The target is the bacterial sulfurtransferase TusA: MKIDQTIDIEKEHRSMKIDQTIDCIGVFCPMPIIKTKLALDVMKSGEVLEILADDAGFEKDLPAWCSSSGEKFIEIKKEGSTIKGYVMKK

The starting design is an 89-residue minibinder: SPFKFYVLKKKEDKKLAFYAFNMAVRRYAPKLQKRADRLLEAGYDFIENGSEEGKREALRLIEELMEKVRDSPRLMNALEFNKYIAEQN

The predicted pose of the binder on its target:
């Protein structure tokens, strides 16, 4: 489902615009990193990917992979058991 | 197979699966890093060059590593995916 574009535009005034969200809840290594890469492959430079995960290892795997791949790691946010990763397509 | 929806076409994506296991070993089982490095090298060799020796060595190392990490769901899942990739090629 495409997130409502009106909502995404309004979030730009308060926070980072999210261009794509992928759901990796319940998914173990290596699948969250692979799904992240596959999502970024179809995105445009400068767009932001949000990744939802609950594998504790993802919190450190994502920035490590971004460092080695050259994708721009933005941040990790934790909301309860959910880890939200943010990466900008280079 | 739990991986049937992840048919990777590009060499770079297949290599990422092997890299992801290597990265996980560094974090969760660093004593196995040398074996993980050999698996990465063998996996890259068969993916890039179509090396049958690289494929055989990768499968051998995967089975050896599975015995050593059978109590780690994360490492086992990553190895199962590496095996899936090696066997589909």
């Amino acid at each position: 489902m495409k997130i409502d574009q009106t909502i995404d535009i309004e979030k730009e005034h308060r926070s980072m615009k999210i261009d794509q969200t992928i759901d990796c809840i319940g998914v173990f290594c290596p699948m969250p990193i692979i799904k992240t890469k596959l999502a970024l492959d179809v995105m445009k430079s400068g767009e932001v990917l949000e990744i939802l995960a609950d594998d504790a290892g993802f919190e450190k795997d994502l920035p490590a992979w971004c460092s080695s791949s050259g994708e721009k790691f933005i941040e990790i946010k934790k909301e309860g058991s959910t880890i939200k990763g943010y990466v900008m397509k280079k | 197979s739990p991986f049937k929806f992840y048919v990777l076409k590009k060499k770079e994506d297949k290599k990422l699966a092997f890299y992801a296991f290597n990265m996980a070993v560094r974090r969760y089982a660093p004593k196995l890093q040398k074996r993980a490095d050999r698996l990465l090298e063998a996996g890259y060799d068969f993916i890039e060059n179509g090396s049958e020796e690289g494929k055989r060595e990768a499968l051998r190392l995967i089975e050896e590593l599975m015995e050593k990490v059978r109590d780690s769901p994360r490492l086992m899942n990553a190895l199962e995916f590496n095996k899936y990739i090696a066997e589909q090629n």

The site on TusA has a nonpolar stretch formed by Phe28, Cys29, Pro30, Met31, Ile33 and Ile34. Around it lie the target's Leu38, Trp65 and charged residues including Lys37, Asp41, Asp55 and Asp61. The binder meets this surface with helix 1, helix 4 and its N-terminal loop. All structures and outcomes here are computed, and none has been tested experimentally. Below, residues belong to the binder unless marked as the target's.

Q: Round 1 makes E12D and A78T. Glu12 in helix 1 forms a salt bridge with target Lys37, and Ala78 in helix 4 rests against target Cys29. What happens?

A: Predicted affinity falls sharply, and no reliable bound arrangement emerges. Aspartate may be too short for the bridge, or branched threonine may crowd the target loop. The starting design remains the baseline.

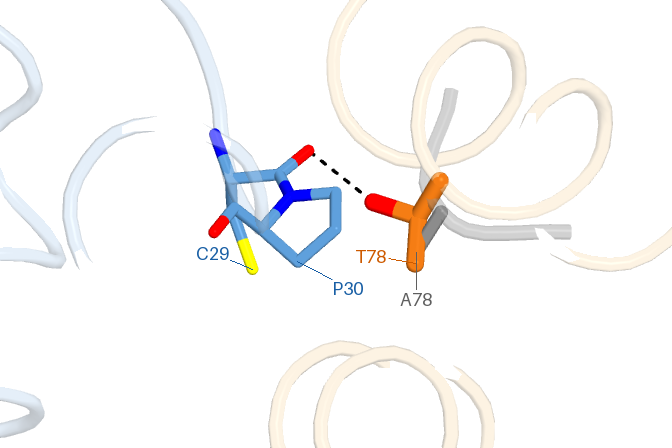
A78T beside target Cys29 and Pro30, with the old side chain gray, the new one orange and target residues blue. Throughout, dashed lines are the polar contacts of just the one model drawn; the description keeps to bonds found in a majority of the models.

Q: What about Y28R with A78L? Tyr28 in helix 1 grazes target Gly57, while Ala78 touches target Cys29.

A: The calculation strongly disfavors the pair and cannot place the binder with confidence. Both larger replacements for Ala78 accompany a loss, suggesting limited room, though neither is tested alone.

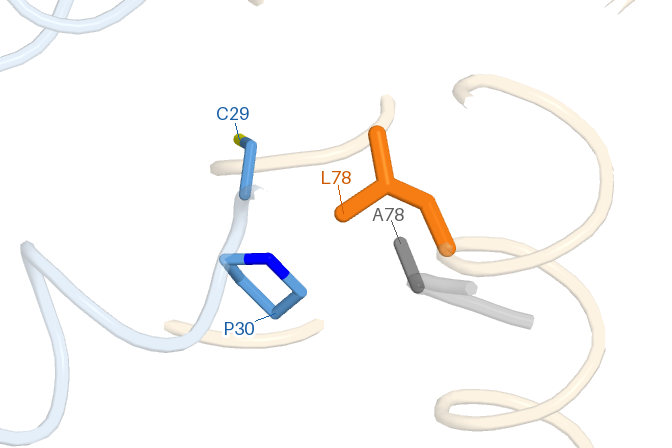
A78L beside target Cys29 and Pro30.

Q: Val7 in the loop has no lasting target contact, while Phe81 in helix 4 covers target Pro30, Met31 and Ile34. How do V7P and F81Q fare?

A: Predicted affinity rises, and both mutations enter the baseline. Gln81 touches only target Met31, and Asn77 releases target Phe28 and Cys29. However, Tyr6 gains target Ile34, Leu8 gains target Leu38, and Ala24 gains target Pro30. Proline may stiffen the loop usefully, or glutamine may let the binder settle differently.

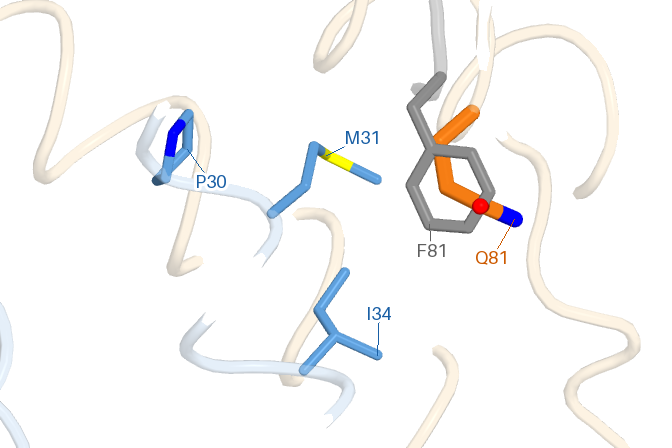
F81Q with target Pro30, Met31 and Ile34.

Q: Neither Gln33 in helix 2 nor Ala86 in helix 4 steadily touches TusA. What comes of Q33K and A86L?

A: They are heavily disfavored, leaving no dependable model of the complex. The contacts do not explain this, although an effect on the binder's own fold is possible.

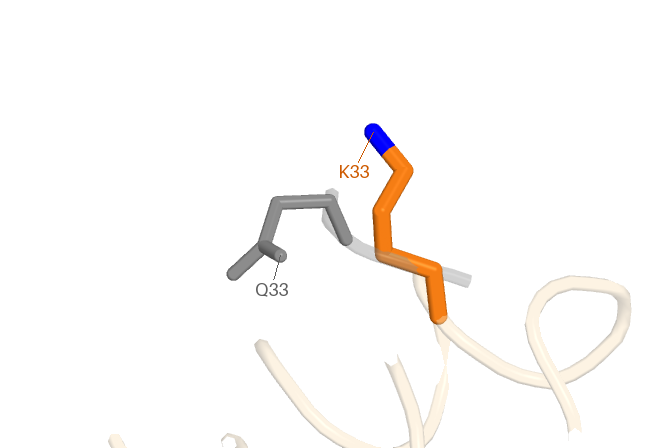
Q33K, with no target residue near enough to draw.

Q: Round 5 combines L16E and P73I. Leu16 in helix 1 lies against target Ile34, Lys37 and Trp65, and Pro73 in helix 4 meets target Phe28. What is the result?

A: Predicted affinity drops steeply, and the binder's placement becomes uncertain. Glutamate may be costly to bury among nonpolar groups, even near a lysine, and replacing proline could alter helix 4.

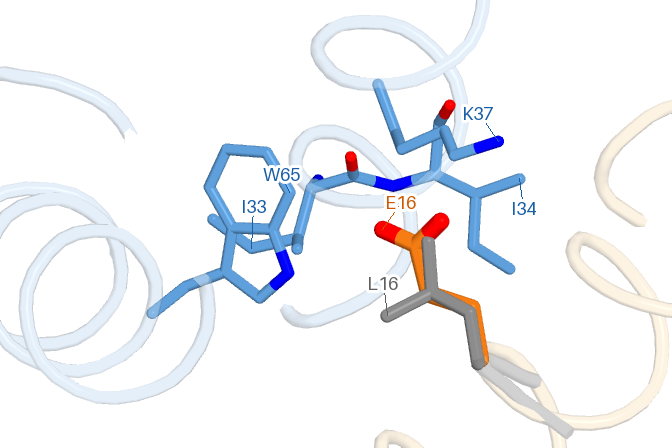
L16E overlaid on the earlier pose, with target Ile33, Ile34, Lys37 and Trp65.

Q: Tyr6 in the loop spans target Met31, Ile34, Lys35 and Leu38. Asp13 in helix 1 pairs with target Lys37 but sits near the like charge of target Asp41. What do Y6D and D13R do?

A: The calculation strongly disfavors them and finds no convincing complex. Aspartate probably cannot replace the ring's broad packing, and arginine may repel target Lys37.

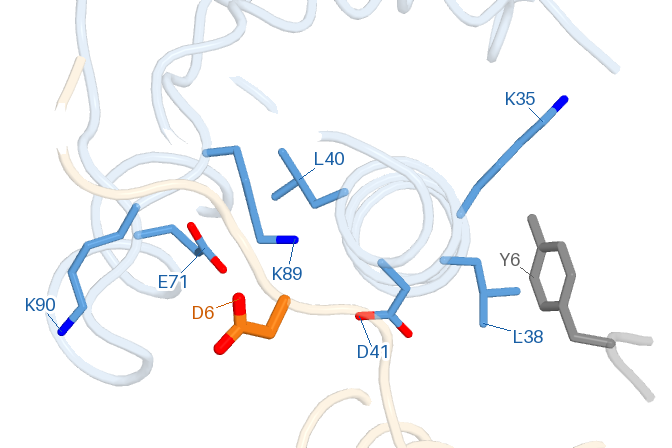
Y6D overlaid on the earlier pose, with target residues including Lys35, Leu38 and Asp41.

Q: And D13P with R74H? Asp13 bridges to target Lys37, while Arg74 in helix 4 lies along target Phe28 and Cys29 and pairs with target Asp55.

A: Predicted affinity falls a long way, with no trustworthy binding geometry. Neither replacement is likely to keep its salt bridge, and proline may also distort helix 1.

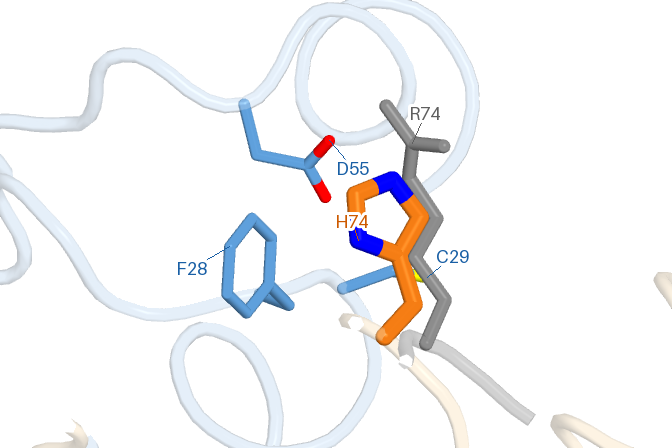
R74H with target Phe28, Cys29 and Asp55.

Q: Round 8 makes L16M and R27N in helix 1. Leu16 contacts target Ile34, Lys37 and Trp65; Arg27 touches target Gly57 and Lys60 and bridges to target Asp61. How does the design respond?

A: It is strongly disfavored, and its position on TusA is unresolved. Short, neutral asparagine cannot form the salt bridge, a plausible cause, though methionine's different shape may contribute.

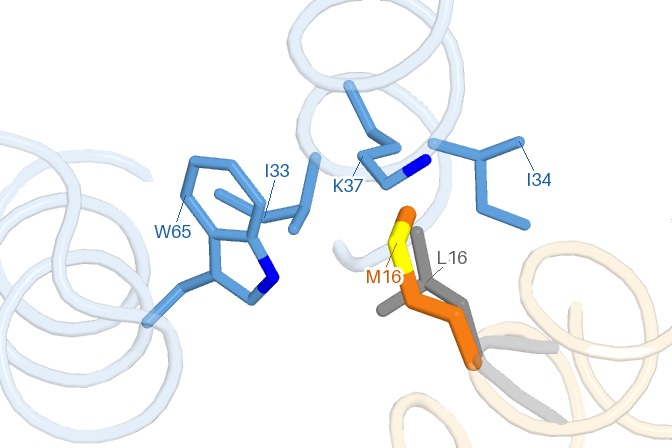
L16M with target Ile33, Ile34, Lys37 and Trp65.

Q: What follows from Y6L and K10F in the loop? Tyr6 covers the patch around target Met31, and Lys10 pairs with target Asp41, close to the positive target Lys37.

A: Predicted affinity falls greatly, and no clear docking emerges. Phenylalanine cannot make the charge pair, and leucine may cover the patch less well than tyrosine.

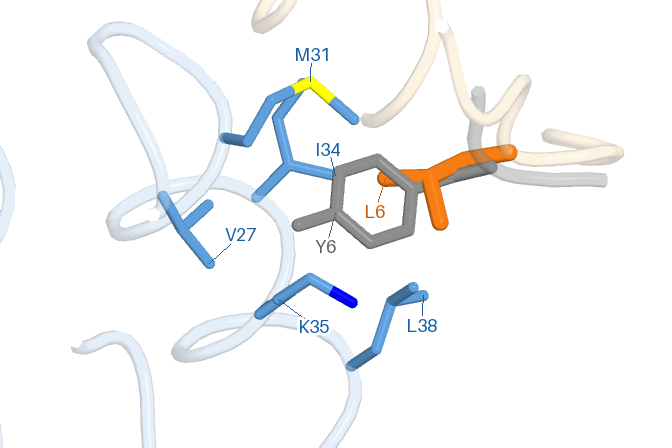
Y6L with target Val27, Met31, Ile34, Lys35 and Leu38.

Q: In helix 1, Tyr19 leans on target Trp65 and hydrogen-bonds to target Ser68, while Tyr28 brushes target Cys29, Asp55 and Gly57. How do Y19K and Y28T compare with the baseline?

A: The calculation disfavors them. Neither new residue holds a target contact, and the packing gained in round 3 disappears. New interactions, including a bridge from Arg74 to target Asp61, apparently do not compensate.

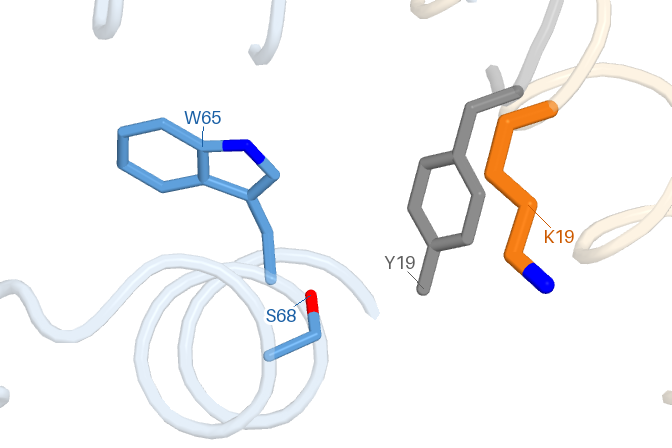
Y19K with target Trp65 and Ser68.

Q: Round 11 brings K10R and R35E. Lys10 bridges to target Asp41, and Arg35 in helix 2 has no regular partner on TusA. Which way does it go?

A: The pair is favored and joins the baseline. Arg10 keeps the bridge, still near target Lys37, and Arg27 gains a hydrogen bond to the backbone of target Lys60. Arginine's broad charged group may suit target Asp41, but an indirect effect of Glu35 is also possible.

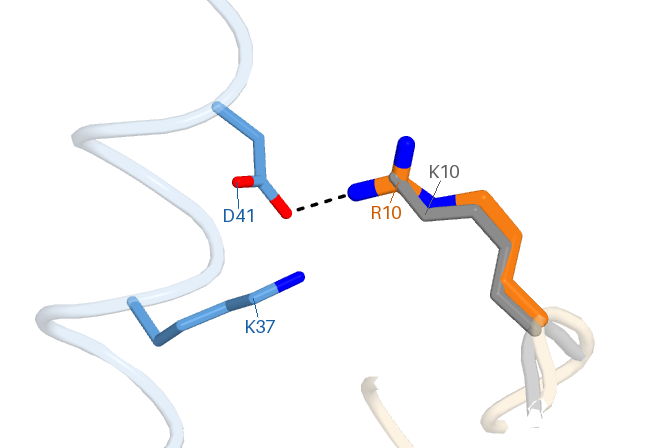
K10R with target Lys37 and Asp41.

Q: Tyr6 now touches target Met31, Ile34 and Lys35, and Arg27 engages target Lys60 and Asp61. What is the effect of Y6L with R27K?

A: Predicted affinity plunges, and the binder has no well-defined placement. Keeping hydrophobicity and charge is not enough here, suggesting that tyrosine's ring, arginine's hydrogen-bonding geometry or both matter.

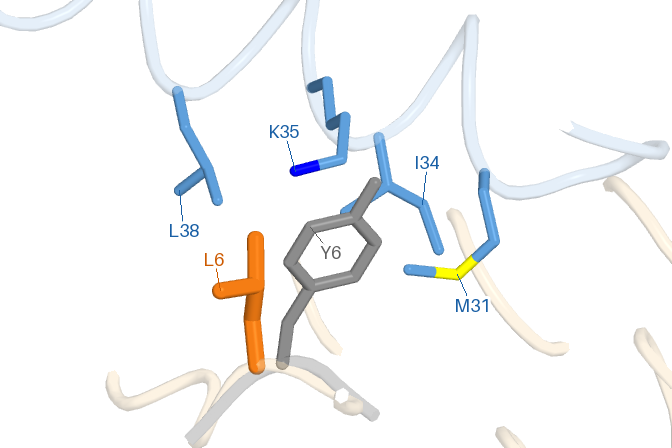
Y6L with target Met31, Ile34, Lys35 and Leu38.

Q: What about A20L and K31G? Ala20 in helix 1 touches target Pro30, and Lys31 in the following loop makes no sustained contact.

A: Predicted affinity rises, and both are carried forward. Leu20 reaches target Pro30, Ile33 and Ile34, and Arg27 hydrogen-bonds to the backbone of target Gly57. Leu16 loses target Ile34, and both Leu16 and Tyr19 leave target Trp65. Leucine probably fills nonpolar space that alanine leaves open, while glycine may ease the turn between helices.

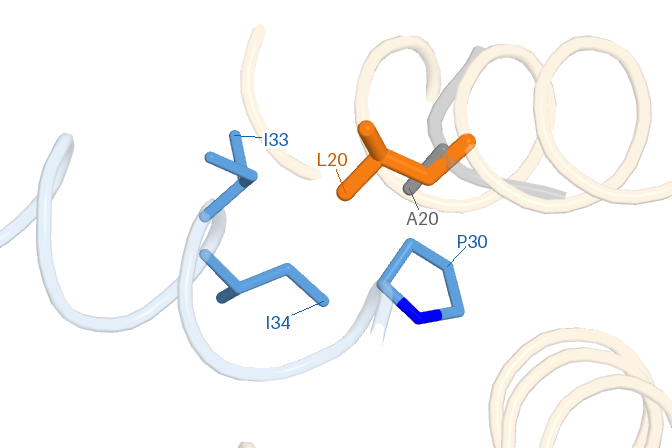
A20L with target Pro30, Ile33 and Ile34.

Q: Round 14 makes R10E and Q81R. Arg10 pairs with target Asp41, and Gln81 rests on target Met31. What does the calculation say?

A: It disfavors them by a wide margin. Glu10 has no stable contact, Arg81 shifts to target Pro30, and the packing gained in round 3 is lost. Repulsion between Glu10 and target Asp41 may displace the loop, and Arg81 brings charge to a nonpolar patch.

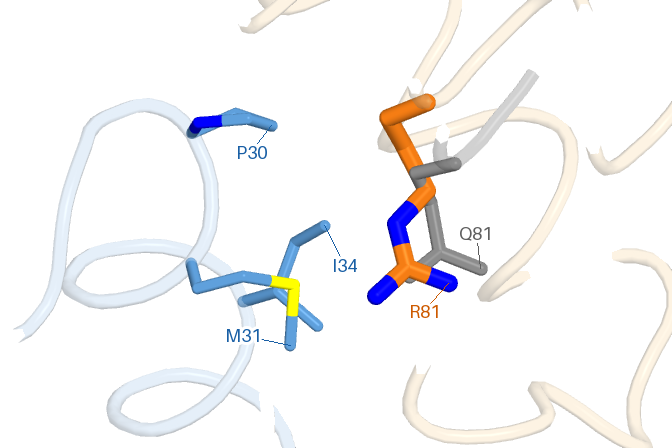
Q81R with target Pro30, Met31 and Ile34.

Q: Arg27 bonds with target Asp61 and the backbone of target Gly57, while Tyr28 skims target Cys29 and Gly57. How do R27K and Y28R fare?

A: Predicted affinity falls sharply. Lys27 holds no lasting contact, Arg28 only grazes target Gly57, and Asn77 loses target Met31. As in round 12, lysine seems a poor substitute for arginine, whose guanidinium group can engage an acid and the backbone together.

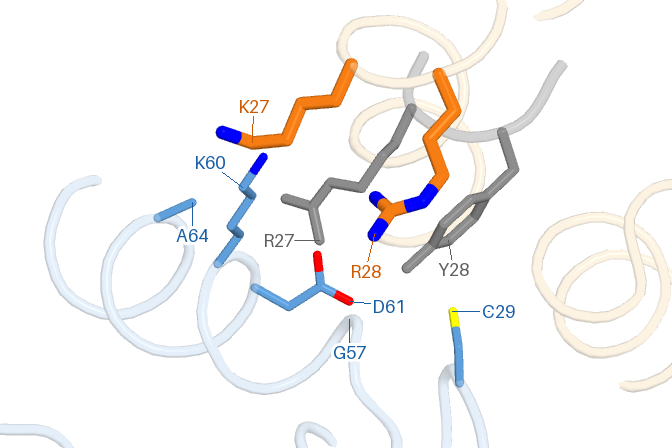
R27K and Y28R with target Cys29, Gly57, Lys60, Asp61 and Ala64.

Q: G31K restores lysine at a loop position without steady contact, and R74S replaces the arginine that meets target Phe28, Cys29 and Asp55. What results?

A: The combination is disfavored. Ser74 hydrogen-bonds to the backbone of target Cys29, probably too little to replace the salt bridge and packing. Losing Gly31 may also count.

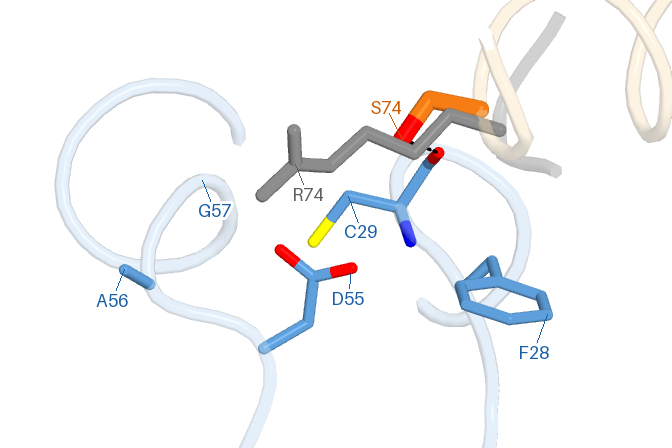
R74S with target Phe28, Cys29, Asp55, Ala56 and Gly57.

Q: In helix 1, Ala17 lies at the edge of target Ile34 and Met23 sits against target Asp61. What happens with A17V and M23G?

A: There is a large fall in predicted affinity. Val17 reaches target Ile34, but Gly23 has no steady contact. Tyr6 trades target Ile34 and Lys35 for target Leu38, which Leu8 loses. Glycine may weaken the helix, and valine may crowd the loop aside.

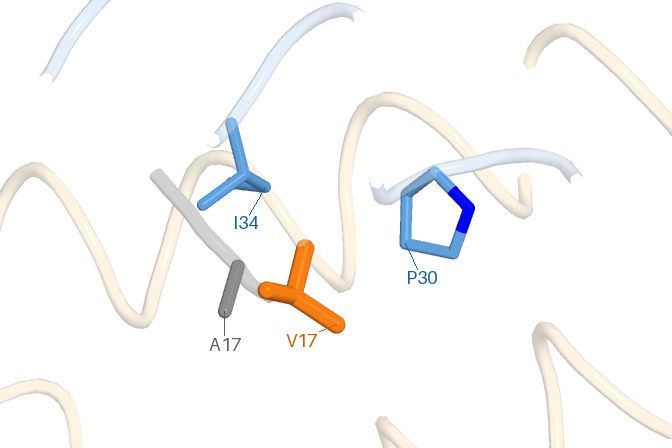
A17V with target Pro30 and Ile34.

Q: Round 18 combines L16V and M23R. Leu16 now touches target Lys37, and Met23 touches target Asp61. How does this compare?

A: It is heavily disfavored, although Val16 meets target Trp65 and Arg23 bridges to target Asp61 and touches target Ala64. Glu12 loses its bridge to target Lys37, while Tyr6 and Leu8 lose target Ile34 and Leu38, respectively. The new contacts may come at the price of shifting the binder.

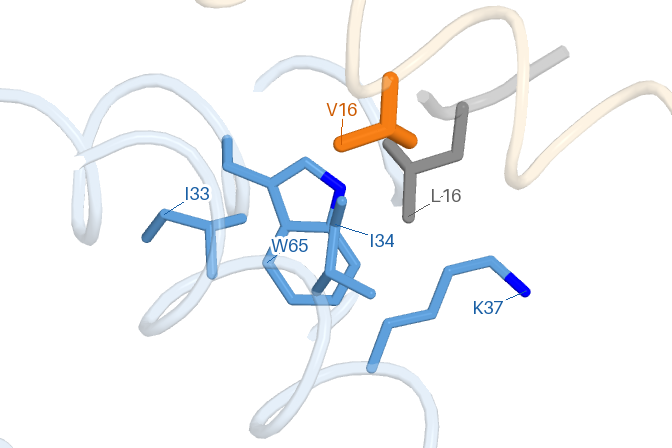
L16V with target Ile33, Ile34, Lys37 and Trp65.

Q: Which design is best overall?

A: It is the baseline from round 13, carrying V7P, K10R, A20L, K31G, R35E and F81Q. Its interface is confidently modelled, and its predicted affinity is far above that of the start.

Its sequence is: SPFKFYPLKRKEDKKLAFYLFNMAVRRYAPGLQKEADRLLEAGYDFIENGSEEGKREALRLIEELMEKVRDSPRLMNALEQNKYIAEQN

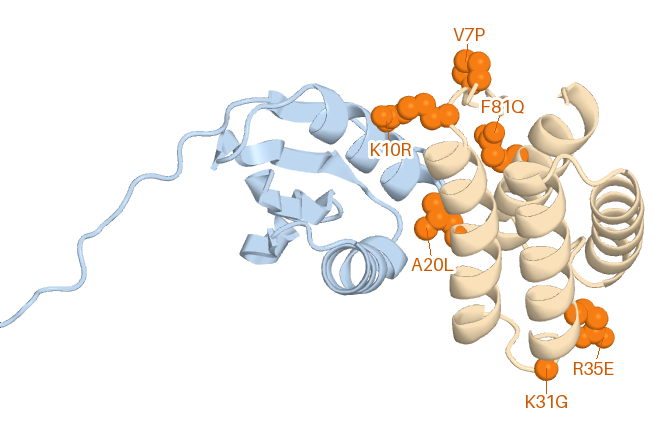
The final complex, with TusA pale blue, the binder pale orange and side chains that differ from the start as orange spheres.

Q: What does TusA want from a binder?

A: Because the mutations come in pairs, each position's role is an inference. The predictions favor a nonpolar center, with leucine at 20 against target Pro30, Ile33 and Ile34, and leucine retained at 16. In the loop, they favor tyrosine at 6 over target Met31, Ile34 and Lys35, followed by Pro7 and Leu8. Methionine suits position 23, and neutral glutamine suits 81.

Around that center, they favor matched charges: arginines at 10, 27 and 74 for target Asp41, Asp61 and Asp55, respectively, and acids at 12 and 13 for target Lys37. They disfavor designs that remove or reverse those charges, substitute lysine at 27, enlarge Ala78, put an acid at 6 or 16, or introduce proline at 13 or glycine at 23.